The target is a fibronectin type III domain protein from Archangiaceae.

Target sequence: MDNLGPTVAITSPANGSSVFLSTAIQATAADNNAVTQVVFYDGATVIGTDTSAPYSLNWSTLFVSKGQHTLTARATDSAGNVTTSAPVVVTVH

Starting antibody Fv, with heavy (HC) and light (LC) chains each numbered sequentially: VH: QVQLVQSGAEVRKPGASTKVSCKASGYNITDNPIHWVRQAPGQGLEWMGIILRDDGYTTYAQKLQGRVTMTRDTSTSTVYMELSSLRSEDTAVYYCARMDKGDDYQDVYIGYWGQGTLVTVSS VL: QSVLTQPSSVSGTPGQRVTISCSGSSSYMGGLTINWYQQLPGTAPKLLIYGNNKRPSGVPDRFSGSKSGTSASLAISGLQSEDEADYYCAAFDISLDREVFGGGTKLTVL

Predicted starting complex, target first:
Amino acid sequence: MDNLGPTVAITSPANGSSVFLSTAIQATAADNNAVTQVVFYDGATVIGTDTSAPYSLNWSTLFVSKGQHTLTARATDSAGNVTTSAPVVVTVH
Amino acid sequence: QVQLVQSGAEVRKPGASTKVSCKASGYNITDNPIHWVRQAPGQGLEWMGIILRDDGYTTYAQKLQGRVTMTRDTSTSTVYMELSSLRSEDTAVYYCARMDKGDDYQDVYIGYWGQGTLVTVSS
Amino acid sequence: QSVLTQPSSVSGTPGQRVTISCSGSSSYMGGLTINWYQQLPGTAPKLLIYGNNKRPSGVPDRFSGSKSGTSASLAISGLQSEDEADYYCAAFDISLDREVFGGGTKLTVL
């Protein structure tokens, strides 16, 4: 009866979209225990952490490699449960 | 060592165009964005636009949109800024400026400036 | 008018410490990394401080930067006559995708 991992999803940018210079990466996260952080990833690389809603990161791509990048968000709740979002694939120009 | 060497001073009449060159050496010109920044006599720095690394995507200051074009020739390691329909208020020193990054991904800054090109617009 | 506000001038005497402020709204400043550029008379600007408080190689440690709340500050200790210049705060504004410069501050060494 105890299925307590947080929910998390990247809400912006949209999967399959293009990014020029920068974008805001936005996520929703929710849990019956408090969400204590959301960590944003580009592939395996941490690109930012937000500890309070609304969860977002201003991501500059000025020095990020051109081409496809896979974004995920990882939410942690106060009980230490961790959930990773579905991937969002963007193209950096 | 990284250097940005700009073309020489110009005098233009209103309504003409100018094309300022910025020759880069000491690095691969596609590795860094290049800003163009101008400074009217006795005034502050005014951002004009940026050309990005790799694909050379450009974006310009809204007040200059439609009059400015920035281009790059990788075979000569040169960036160009062309400003058309010149007015007396376009009299300024024009700088090219290379954007660099620090270790933190949010630490972006201008690491190198060209020496400046005076463009005088007079009738 | 610039979204980054600097005093138009400051002055000091040799040996003193002076500060130059760079301010904006608190929400705007919170998302920025502030850089400082020195422009000696008749020359191009050069990088003085980046990343709010970091000195590039070759910049003396009497130049320091800080940022808190609604403002950033450049401090120059042990003021010297060759420090007479214009000083600009600047940032790459991620929300506007453009470089933003403060209006500049003329430092006069008396």

All structures and effects described here come from computation, and none has been measured experimentally.

## Round 1: HC P33R/I50V

HC P33, in CDR-H1, rests against target F63, while HC I50, in CDR-H2, grazes target L21 and L62. The double swap underperforms the starting design in silico and is dropped. No reliable pose emerges, so contacts cannot explain the loss or assign it to either swap.

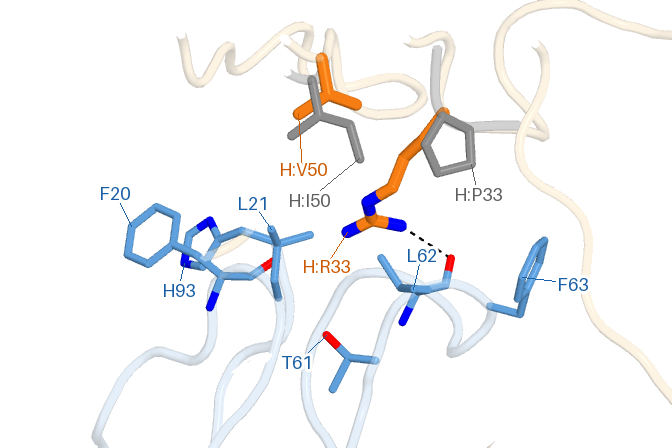
HC P33R/I50V near target F20, L21, L62 and F63, with old side chains gray, new ones orange and target residues blue. Here and below, any dashes link polar atoms that lie close in one sampled model; the description keeps to bonds found in a majority of the models.

## Round 2: HC R53I

In CDR-H2, HC R53 lies against target F63 and hydrogen-bonds to its backbone. Isoleucine is predicted to be harmless but is not adopted. It finds no stable contact, while HC D54 gains a salt bridge to target K66, which may offset the loss.

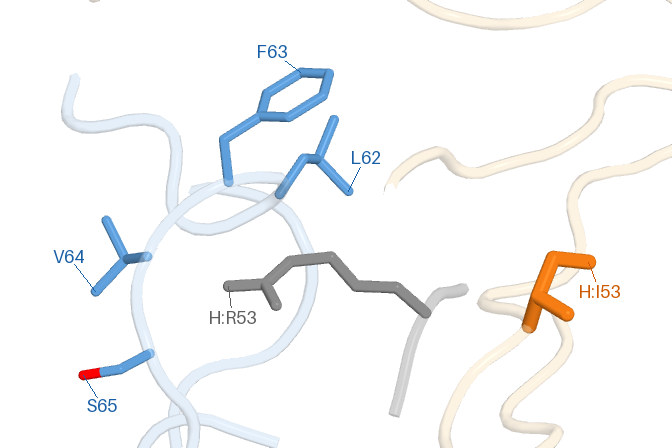
HC R53I beside target L62, F63, V64 and S65.

## Round 3: HC K101S

HC K101, in CDR-H3, also contacts target F63. With serine here, predicted affinity increases, and the variant becomes the working design. Serine still meets F63, and HC Q106 now touches target S60 and hydrogen-bonds to its backbone, although LC D97 loses its hydrogen bond to target S22. The smaller side chain may let the loop settle closer.

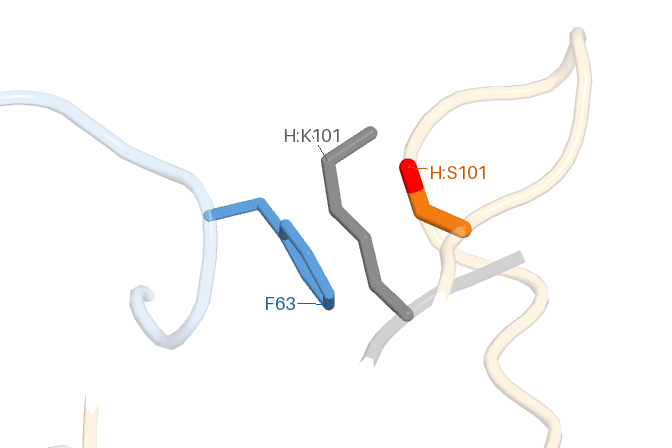
HC K101S next to target F63.

## Round 4: HC L52T/LC I94T

HC L52, in CDR-H2, touches target L62. LC I94, in CDR-L3, contacts target N58 and S60 and bonds through its own backbone to target S22. The modelled interaction is essentially unchanged, and neither swap is kept. HC T52 only brushes the target, while LC T94 retains the backbone bond and LC D97 regains its bond to S22. Polar gains may balance the lost hydrophobic contact.

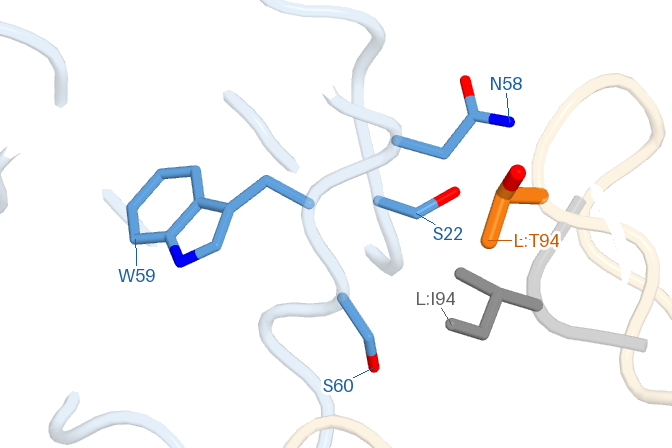
LC I94T with target S22, N58, W59 and S60.

## Round 5: HC Y57D/Y105R

HC Y57, in CDR-H2, covers target F20 and L21, and HC Y105, in CDR-H3, meets target V64. Predicted affinity holds level, so the working design stays. HC D57 just reaches F20, and HC R105 lies against target F63. Either these tyrosine rings contribute little, or the two swaps offset each other.

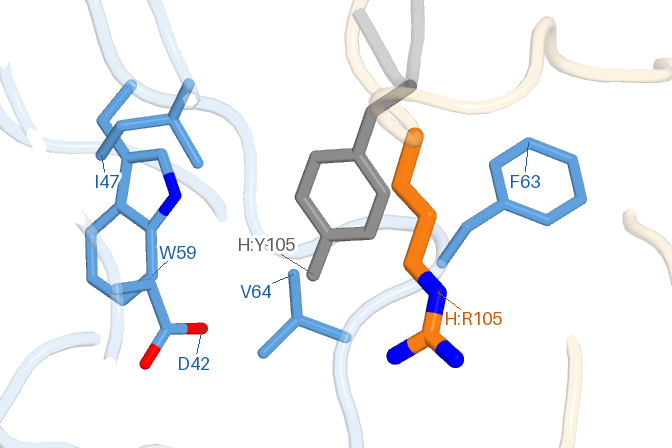
HC Y105R among target D42, I47, W59, F63 and V64.

## Round 6: HC D104N/LC D97I

HC D104, in CDR-H3, has no consistent partner, and LC D97, in CDR-L3, sits against target L21. This variant is expected to be a stronger binder, and both swaps are carried forward. HC N104 skims target T45, V46 and I47, and LC I97 stays on L21. Nearby, LC I94 loses its hydrogen bond but settles against target S22 and L62. Isoleucine plausibly suits a leucine neighbour better than a carboxylate does, though this round cannot separate the swaps.

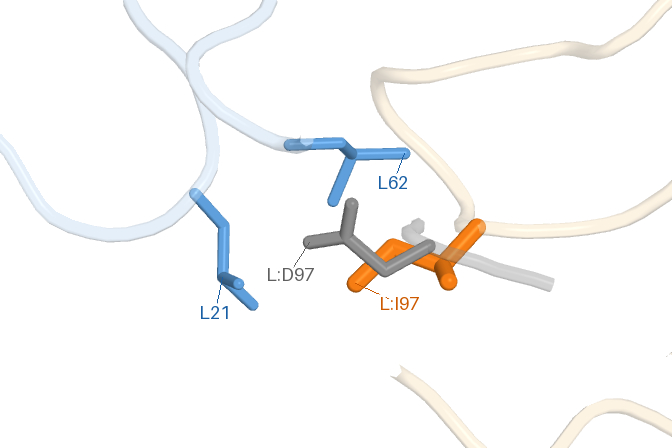
LC D97I beside target L21 and L62.

## Round 7: HC D54E/S101K

HC D54, in CDR-H2, forms a salt bridge with target K66, and HC S101 touches target F63. The pair performs about as well as the working design in silico and is set aside. HC E54 contacts target S65 and K66, bonding to the latter's backbone. HC K101 meets F63, but HC Q106 leaves target S60, consistent with round 3. New contacts, including HC N32 on F63, may compensate.

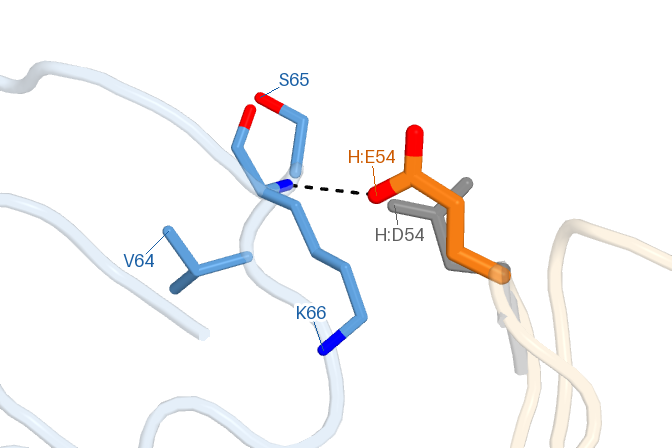
HC D54E near target V64, S65 and K66, with the old binder superimposed on the new pose.

## Round 8: LC G31K

LC G31, in CDR-L1, makes no lasting contact with the target. The modelled interaction gets stronger with lysine, which joins the working design. LC K31 forms a salt bridge with target D50 and a hydrogen bond with target S56, and LC I94 regains target N58. The long, positively charged side chain apparently extends the interface to a polar patch that glycine cannot reach.

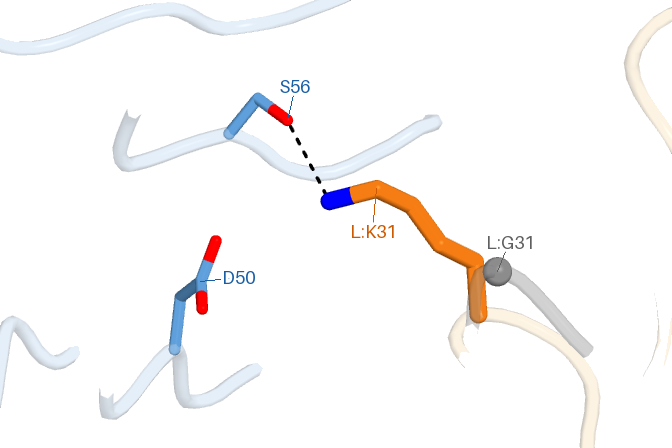
LC G31K with target D50 and S56.

## Round 9: HC Y105G

HC Y105 now lies across target F63 and V64. Removing its side chain is predicted to be harmless, though the working design keeps tyrosine. Glycine makes only glancing contact with target S60 and F63. Together with round 5, this suggests that the ring adds little.

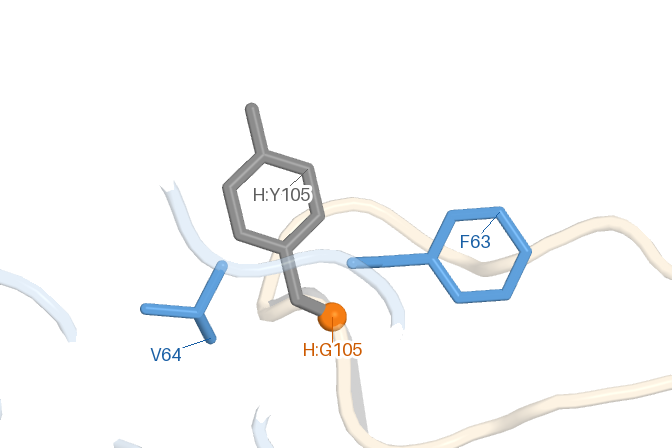
HC Y105G beside target F63 and V64.

## Round 10: LC I97D

LC I97, which rests on target L21, reverts to aspartate. Predicted affinity decreases, and isoleucine stays. Aspartate still touches L21, but LC I94 loses contacts with target S22 and L62, and LC K31 loses its salt bridge. This single swap supports a role for isoleucine in round 6, probably because a charge is costly to desolvate against a hydrophobic surface.

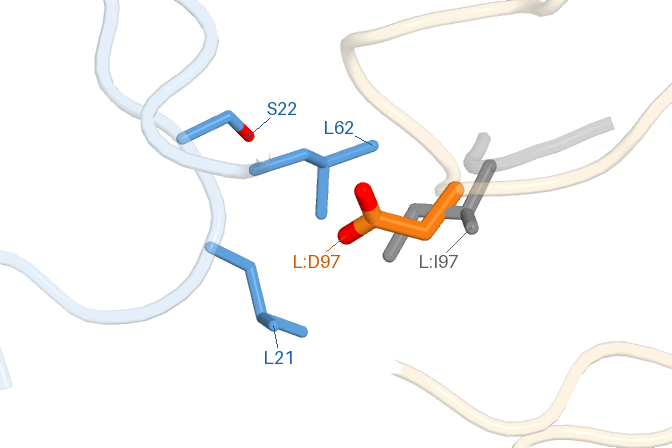
LC I97D near target L21, S22 and L62.

## Round 11: HC D31G/V108I

HC D31, in CDR-H1, grazes target F63, while HC V108, in CDR-H3, sits against it. The result is expected to be a weaker binder and is discarded. Both new residues keep the old contacts, leaving the decline unexplained. Crowding by isoleucine or added flexibility from glycine is possible, but neither swap is tested alone.

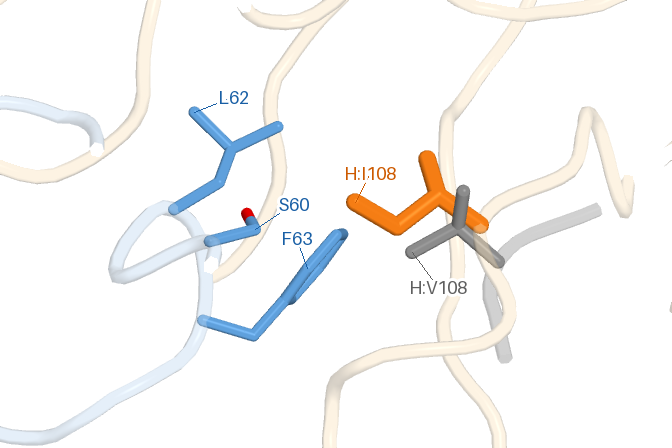
HC V108I with target S60, L62 and F63.

## Round 12: HC P33A

HC P33, whose ring lies against target F63, is now replaced on its own. The modelled interaction gets far weaker, so proline is retained. Alanine holds no stable contact, and LC K31 and LC I94 lose target S56 and N58, respectively. Proline likely provides both a surface for the phenyl ring and a rigid loop that helps position the whole binder.

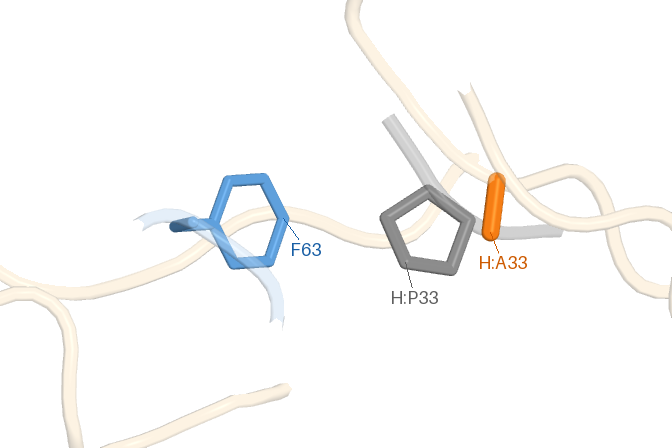
HC P33A next to target F63.

## Round 13: LC K31R

LC K31 pairs with target D50 and hydrogen-bonds to target S56. Arginine is predicted to be harmful and is rejected. It engages neither residue steadily, and HC Y57 loses target F20. Positive charge alone seems insufficient: the broad guanidinium group may not fit where lysine's compact amine does.

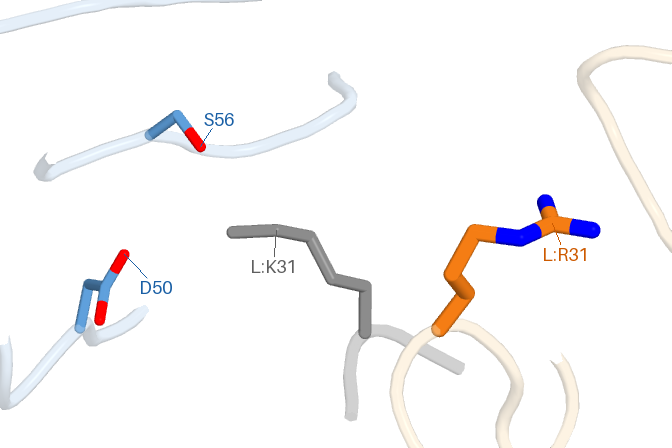
LC K31R with target D50 and S56.

## Round 14: HC L52T/LC I94V

HC L52 touches target L62, and LC I94 contacts target S22, N58, S60 and L62. The pair outperforms the working design in silico and is adopted. HC T52 only brushes L62, while LC V94 keeps N58 and S60 and restores the backbone bond to S22. HC R53 shifts from target F63 to F20 and bonds to the backbone of target H93, despite nearing the like-charged target K66.

The smaller residues may permit this rearrangement. Round 4 shares HC L52T but differs at LC 94 and elsewhere, so neither swap earns sole credit.

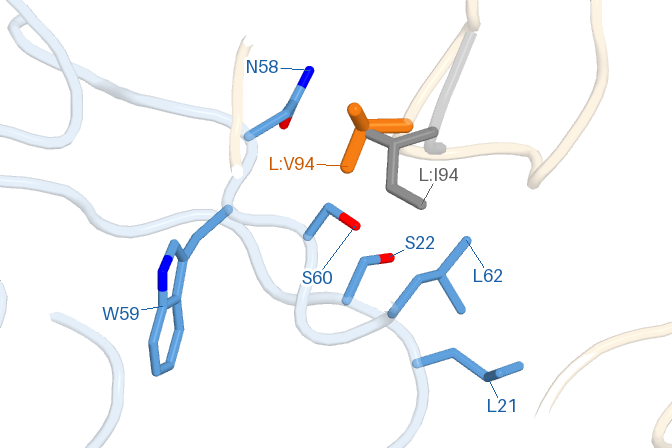
LC I94V among target L21, S22, N58, W59, S60 and L62.

## Round 15: LC P56A

LC P56, in CDR-L2, has no regular contact with the target. Predicted affinity stays about the same, and the swap is not kept. Alanine makes no contact either, as expected for a position away from the interface.

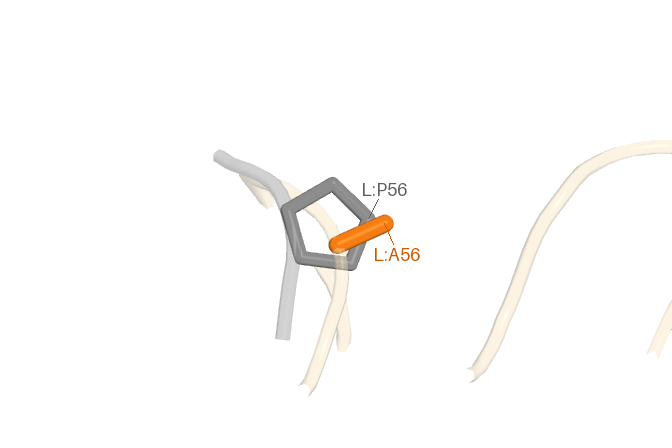
LC P56A, with no target residue close enough to draw.

## The final design and what the target favors

The best design comes from round 14 and carries HC L52T/K101S/D104N and LC G31K/I94V/D97I. It is expected to be a far stronger binder than the start, and its interface is modelled with confidence.

Final sequence: VH: QVQLVQSGAEVRKPGASTKVSCKASGYNITDNPIHWVRQAPGQGLEWMGIITRDDGYTTYAQKLQGRVTMTRDTSTSTVYMELSSLRSEDTAVYYCARMDSGDNYQDVYIGYWGQGTLVTVSS VL: QSVLTQPSSVSGTPGQRVTISCSGSSSYMGKLTINWYQQLPGTAPKLLIYGNNKRPSGVPDRFSGSKSGTSASLAISGLQSEDEADYYCAAFDVSLIREVFGGGTKLTVL

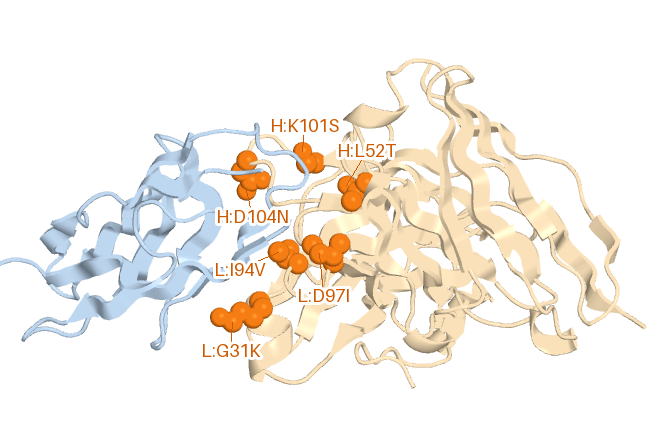
The final complex, with the target pale blue, the binder pale orange and side chains that differ from the start as orange spheres.

The predictions favor a binder that covers the hydrophobic target loop residues F20, L21, L62 and F63. HC P33, M99, S101 and V108 surround target F63, with proline at HC 33 the clearest preference and a small residue apparently useful at HC 101. LC F92 covers target L62, HC R53 and Y57 meet target F20 and L21, and LC 97 does better with a nonpolar side chain against target L21.

Around this core, the models favor well-placed polar groups. HC D54 pairs with target K66, HC Q106 bonds to the backbone of target S60, and the backbone of LC V94 bonds to target S22. Lysine at LC 31 bonds to target S56, although its salt bridge to target D50 is not among the final contacts. HC 105 appears tolerant of very different residues.

The predictions disfavor alanine at HC 33, aspartate at LC 97 and arginine at LC 31, along with the combinations HC P33R/I50V and HC D31G/V108I.